The target was the DUF3127 domain-containing protein from Phocaeicola vulgatus.

Target sequence: MIVEATGKVMQVLSKIEGVSAKTGKAWEKYTYLIEQSGMRPTSLVVSVFNYGEHVGELLNMGDTVIMSLRIEAHFVKDGQKWYNEVTAFNIVSFR

Starting minibinder: MSFEELIEQAIKAGGGGDEDAFIRAAKEFKKFAEKNGYSITSNDDDDDDDDDEVEYSLARILLILARYLLEEMESQ

Modelled complex:
Amino acid sequence: MIVEATGKVMQVLSKIEGVSAKTGKAWEKYTYLIEQSGMRPTSLVVSVFNYGEHVGELLNMGDTVIMSLRIEAHFVKDGQKWYNEVTAFNIVSFR
Amino acid sequence: MSFEELIEQAIKAGGGGDEDAFIRAAKEFKKFAEKNGYSITSNDDDDDDDDDEVEYSLARILLILARYLLEEMESQ
């Protein structure tokens, strides 16, 4: 499922990194807490993959973001649970 | 063409029924938004099977930006 959303970066939650066995390219995955303003503010945990030359944080705390989000479920065998993952694949950011 | 004119053009194209025209207008707006301090990143996988969906969603978030900017200009 693809949706578009806006919000503010409230926290950098985690970073993981690796190297793709398929391509040999380095990758990073940053996870952010994004707050969506309104009468009832809500929050989302959003992951961003960074491939190749973009090593480091893509977003800063306090940035306004407009995002294309992909929402997909995946099964984690270790806990035998389904999880929804929210991934931003297009991002406009500004202060 | 000025950045303000490109904002208005992107909004007009977003109201039409022609998806290809919308994507083209959004791409022109993107070039000038990047020059005006808006960071625009597309961090898609190298697989290209869903490129049309990625491009259309990018155009939609650029339209959201364009609408935000128009409202800011009108409130000054």

All structures and binding effects described here were predicted by computation, and none was measured in a laboratory.

The first variant made two swaps in the starting binder, Ser42→Asn and Arg67→Lys. Ser42, on the binder's strand, had hydrogen-bonded to target Asn90, while Arg67, on helix 3, had no lasting target contact. Predicted binding was reduced, so the starting design remained the baseline. Asn42 kept the bond, but several helix 3 contacts disappeared, perhaps because the larger side chain shifted the fit.

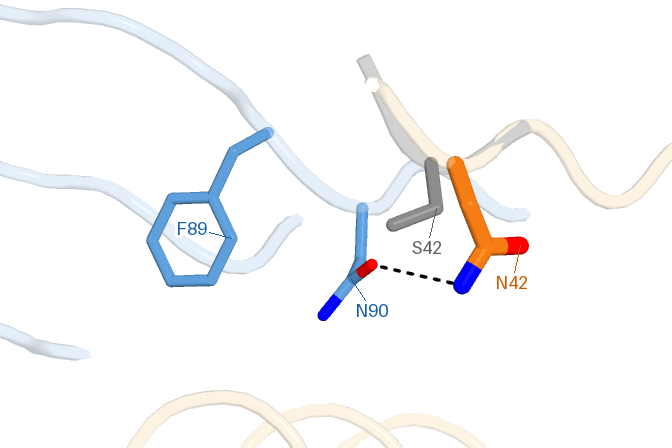
Binder Ser42→Asn beside target Phe89 and Asn90, with the old side chain gray, the new one orange and target residues blue. Each close-up shows one of several predicted models, with close polar atoms joined by dashes; the discussion ignores those that don't recur across predictions.

Asn43→Trp and Asp50→Gln changed the binder loop after the strand. Asn43 had shared a backbone hydrogen bond with target Phe89, and Asp50 had no regular partner. The variant came out behind in the prediction. Trp43 added contacts with target Val48, Phe49, Asn50 and Ile91, while binder Val54 lost its bond to target Asn90. These contacts did not readily explain the decline.

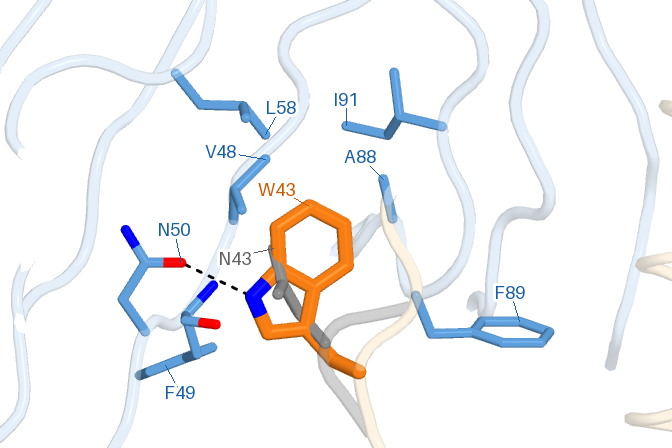
Binder Asn43→Trp among target Val48, Phe49, Asn50, Phe89 and Ile91.

On helix 3, Ile61→Gln was paired with Ile64→Val. Both isoleucines had touched target Ile66, and Ile61 also reached target Glu4, Met67, Asn90, Ile91 and Val92. The pair was predicted to be very harmful. The binder could not be placed reliably, plausibly because a polar amide suited this largely nonpolar patch poorly.

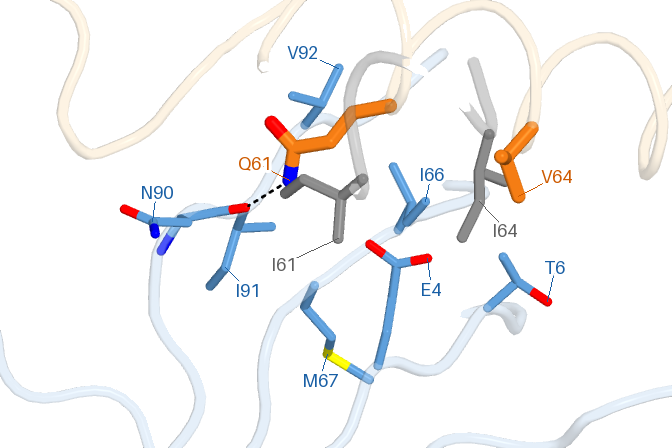
Binder Ile61→Gln and Ile64→Val near target Glu4, Ile66 and Val92.

Tyr38→Ala and Ser39→Ala trimmed the binder where its strand began. Tyr38 had rested against target Phe94, and Ser39 had paired with the backbone of target Ser93. Predicted binding was greatly reduced. Ala39 kept the pairing, but Ala38 only grazed target Val92 and Ser93, suggesting that the lost aromatic contact mattered.

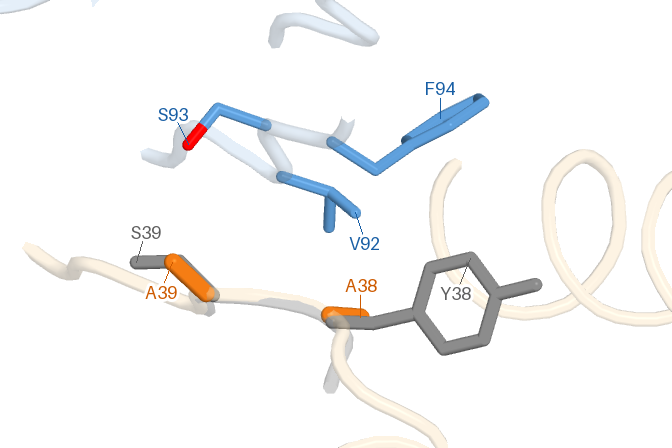
Binder Tyr38→Ala and Ser39→Ala alongside target Val92, Ser93 and Phe94.

Asn43→Val and Asp46→Asn replaced the binder's backbone partner for target Phe89 and a loop residue without lasting target contact. They were predicted to be harmless but brought no gain and were not kept. Val43 touched target Phe49 and Tyr51 and preserved the backbone bond, which apparently did not require asparagine.

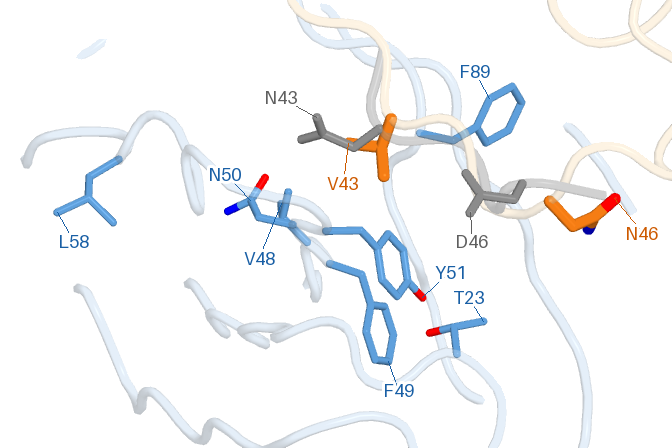
Binder Asn43→Val and Asp46→Asn with target Phe49, Tyr51 and Phe89.

Binder Tyr38→His came with Leu62→Phe, replacing the ring against target Phe94 and a helix 3 leucine that had brushed target Val92. The combination was computed to be strongly unfavorable. No dependable binding arrangement emerged; either a smaller, more polar ring at 38 or crowding at 62 could have been responsible.

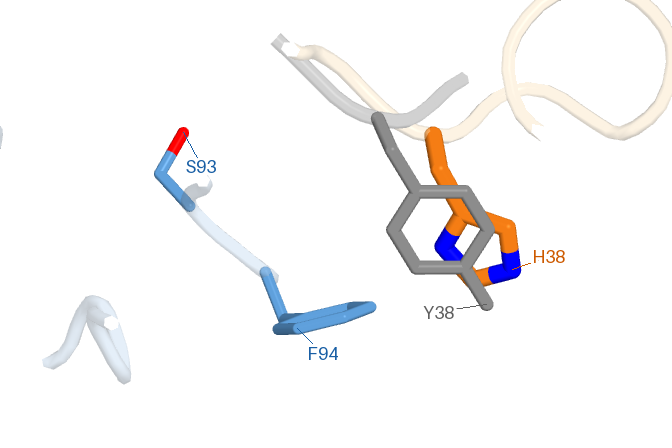
Binder Tyr38→His next to target Ser93 and Phe94.

Glu53→Tyr and Ile64→Thr altered helix 3 residues that had touched target Ile2 and Ile66, respectively. Predicted binding was essentially unchanged, and the baseline stood. Both new side chains kept the same partners, suggesting some tolerance at these positions.

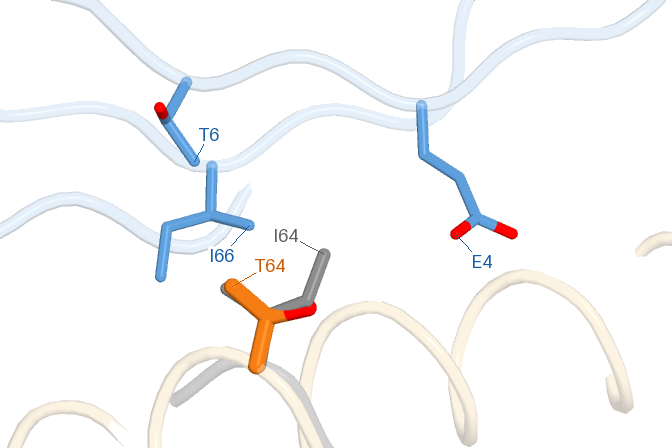
Binder Ile64→Thr near target Glu4, Thr6 and Ile66.

Binder Tyr38→Leu was combined with Asp44→Glu. Tyr38 had contacted target Phe94, while the loop aspartate had only skimmed target Tyr51, Arg70 and Phe89. The variant came out far behind in the prediction. Glu44 formed a salt bridge with target Arg70, but this apparently could not offset Leu38 losing target Phe94 and binder Ile61 losing target Ile91 and Val92.

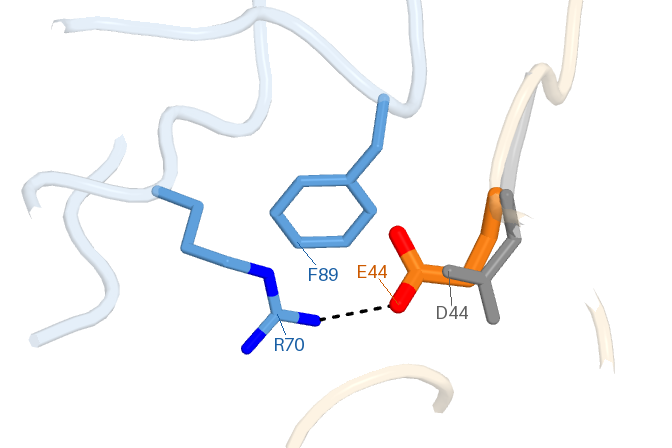
Binder Asp44→Glu with target Arg70 and Phe89.

Leu58→Asn and Ile64→Arg put polar groups on helix 3, where the old residues had lain against target Asn90 and Ile66, respectively. Predicted binding was sharply reduced. The binder's placement became uncertain, possibly because its contact face had lost too much hydrophobic surface.

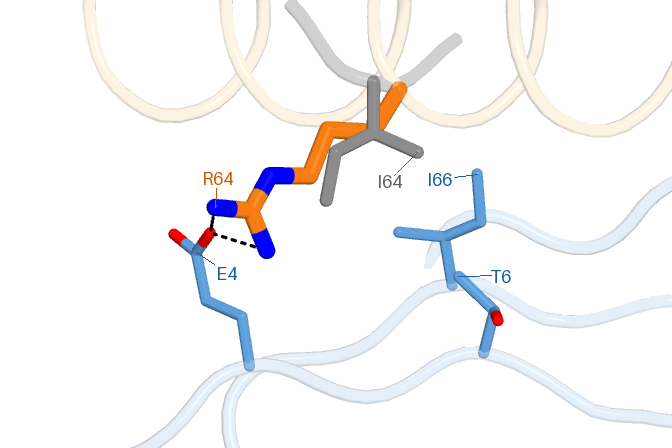
Binder Ile64→Arg beside target Glu4, Thr6 and Ile66.

Tyr38→Phe removed the hydroxyl from the binder's ring at target Phe94, and Leu58→Ala shortened a side chain touching target Asn90. Together they were predicted to be very harmful. Phe38 retained its contact, whereas Ala58 scarcely reached the target and binder Val54 lost its bond to target Asn90. That pointed toward position 58, without excluding a role for the hydroxyl.

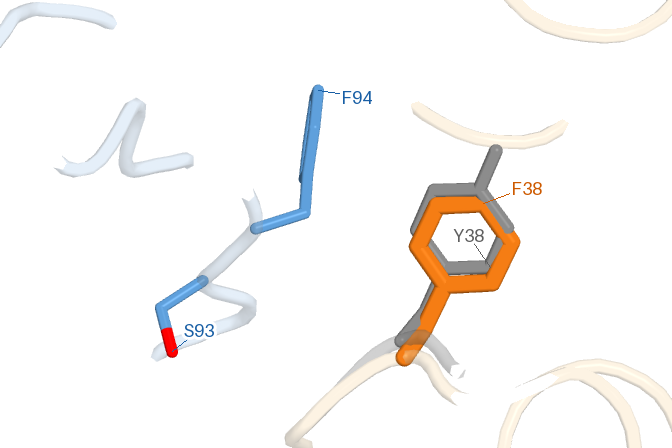
Binder Tyr38→Phe near target Ser93 and Phe94.

Binder Asn43→Arg was paired with Ser57→Ala. Asn43 had offered only its backbone bond to target Phe89; Ser57, on helix 3, had touched that ring and hydrogen-bonded to target Glu4 and Ser68. Predicted binding was improved, and this variant became the baseline. Arg43 added a salt bridge to target Glu57, a hydrogen bond to target Asn50 and contact with target His54. Ala57 gave up the hydroxyl's bonds but kept its other contacts, and binder Glu53 gained a salt bridge to target Arg70. Charge pairing probably helped, although neither swap was tested alone.

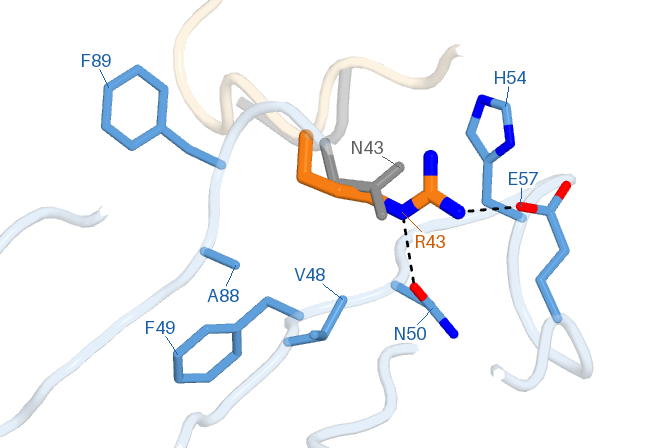
Binder Asn43→Arg among target Asn50, His54, Glu57 and Phe89.

On this baseline, Tyr38→Glu and Arg60→Ser replaced the binder's ring at target Phe94 and its helix 3 salt bridge partner for target Glu4. The pair was computed to be highly unfavorable. The complex was too uncertain to reveal new contacts, but losing either interaction might have been costly.

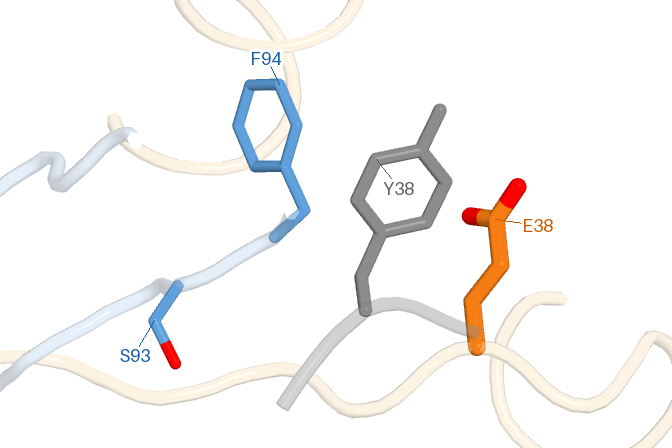
Binder Tyr38→Glu, overlaid on the baseline's pose, with target Ser93 and Phe94.

Val54→Tyr and Arg60→Tyr added rings to helix 3. Val54 had touched target Phe89 and bonded through its backbone to target Asn90, while Arg60 had paired with target Glu4. Predicted binding was greatly reduced. Tyr54 hydrogen-bonded to target Arg70 and Tyr60 still touched target Glu4, but the salt bridge was gone, a likely contributor.

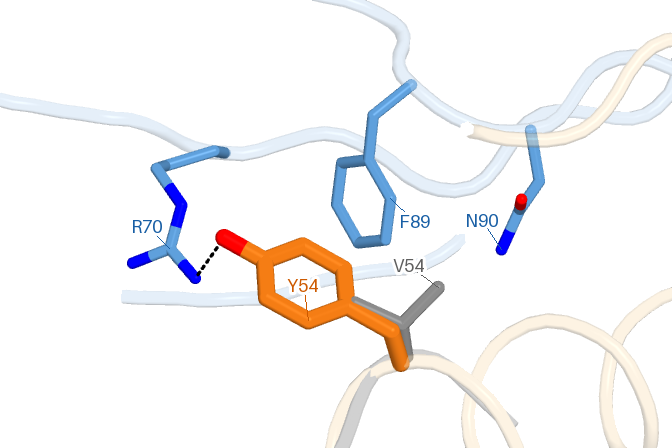
Binder Val54→Tyr beside target Arg70, Phe89 and Asn90.

Thr41→Arg and Arg43→Val moved an arginine from the binder's loop to its strand. Thr41 had paired with the backbone of target Ile91, and Arg43 had engaged target Asn50, His54, Glu57 and Phe89. The move was predicted to be harmless, with no gain, and was not carried forward. Both backbone bonds survived, and Arg41 took over the links to target Asn50 and Glu57, suggesting that either position could supply the charge.

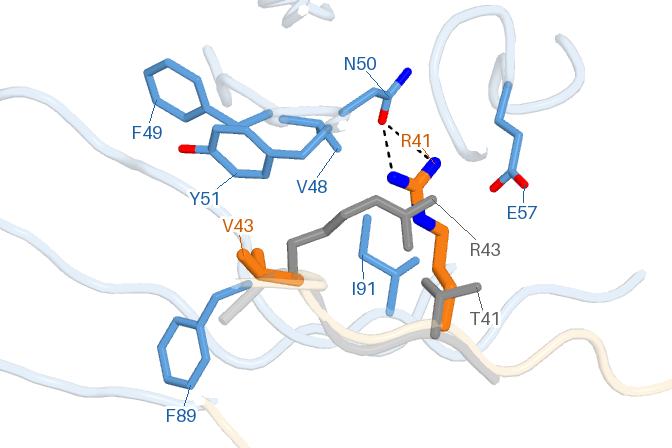
Binder Thr41→Arg and Arg43→Val with target Asn50, Tyr51, Glu57 and Phe89.

Binder Arg43→Trp came with Leu65→Ile. The arginine had paired with target Glu57, and the helix 3 leucine had spanned target Ile66 and Phe94. This variant fell far behind in the prediction. It found no reliable placement, perhaps reflecting the lost charge or a poorly fitting β-branched side chain in the helix.

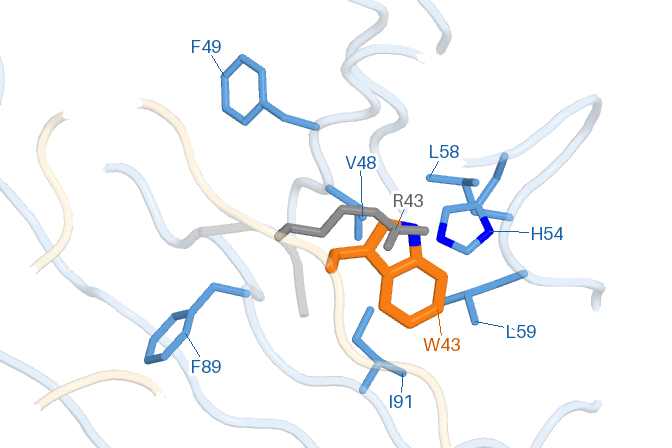
Binder Arg43→Trp near target Val48, His54, Phe89 and Ile91.

Ser39→Arg and Tyr68→Arg changed the binder's strand residue paired with target Ser93 and a helix 3 ring touching target Phe94. They were predicted to be helpful, and both entered the baseline. Arg39 kept the backbone bond and added a salt bridge to target Glu57, while Arg68 still lay against target Phe94. The added charge pair was a plausible cause, though the swaps were not separated.

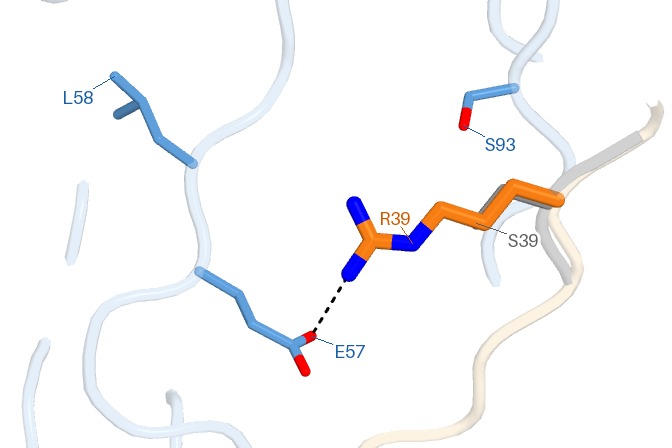
Binder Ser39→Arg with target Glu57, Leu58 and Ser93.

Leu58→Phe and Arg68→Gly altered helix 3 at its contacts with target Asn90 and Phe94, respectively. The result was computed to be strongly unfavorable. Phe58 still touched target Asn90, but Gly68 made no lasting contact. Lost packing, glycine's weak helix preference or the bulk at 58 could each have contributed.

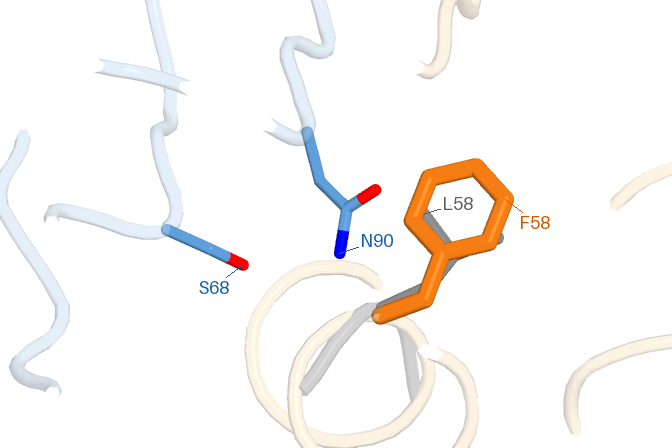
Binder Leu58→Phe beside target Ser68 and Asn90.

Binder Ser42→Asn returned, now with Asp48→Ile. Ser42 had hydrogen-bonded to target Asn90, and the loop aspartate had no regular target partner. Predicted binding was greatly reduced. Asn42 lost the bond, and binder Glu53 lost its salt bridge to target Arg70, again suggesting that asparagine disturbed the fit, although the loop swap may also have mattered.

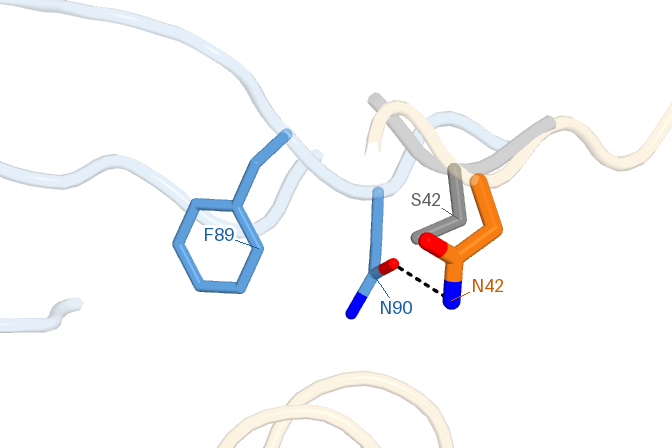
Binder Ser42→Asn near target Phe89 and Asn90.

Ile40→Val shortened a binder strand residue touching target Val92, and Asp49→Val changed a loop residue without lasting target contact. Predicted binding was about unchanged, so the baseline stayed. Val40 kept its contact, and Val49 brushed target Arg70. Binder Arg43 let go of target Asn50, His54 and Glu57, a loss perhaps cushioned by binder Arg39, which kept its salt bridge and gained a bond to the backbone of target Leu58.

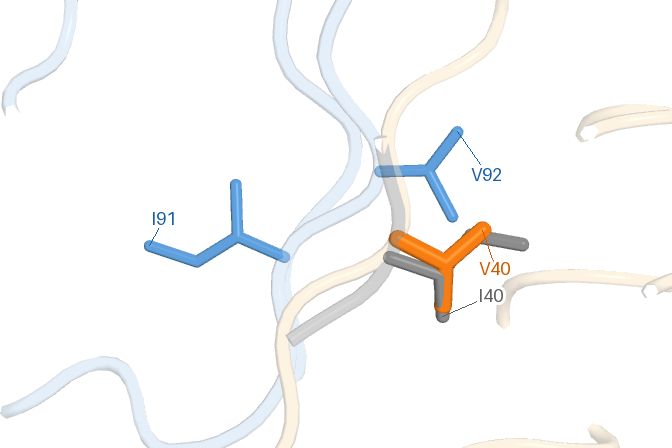
Binder Ile40→Val alongside target Ile91 and Val92.

The best design overall carried Ser39→Arg, Asn43→Arg, Ser57→Ala and Tyr68→Arg. It came out ahead of the start in the prediction, with a confidently modelled interface.

Final minibinder: MSFEELIEQAIKAGGGGDEDAFIRAAKEFKKFAEKNGYRITSRDDDDDDDDDEVEYALARILLILARRLLEEMESQ

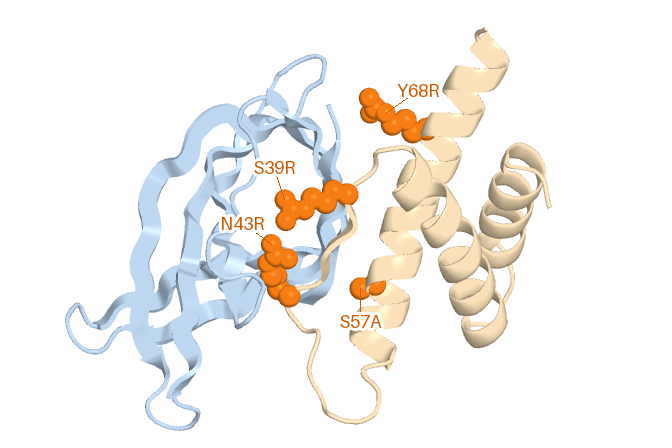
The final complex, with the target pale blue, the binder pale orange and side chains that differ from the start as orange spheres.

The predictions favored a binder whose backbone at 39, 41 and 43 paired with target Ser93, Ile91 and Phe89, while helix 3 laid Leu58, Ile61 and Leu65 across target Asn90, Val92, Ile66 and Phe94. They also favored keeping binder Tyr38 against target Phe94, small Ser42 beside target Asn90, and positive Arg60 opposite target Glu4. Both improvements brought a binder arginine, at 43 or 39, to target Glu57. Binder positions 40, 53 and 64 tolerated valine, tyrosine and threonine, respectively, while 57 accepted alanine and 68 a long arginine.

The predictions argued against replacing binder Tyr38, Leu58 or Arg60, and against asparagine at 42, tryptophan at 43, a polar residue at 61 or glycine at 68. Extra contacts alone did not ensure better predicted binding. Because every variant carried two swaps, these preferences for single positions remained inferences.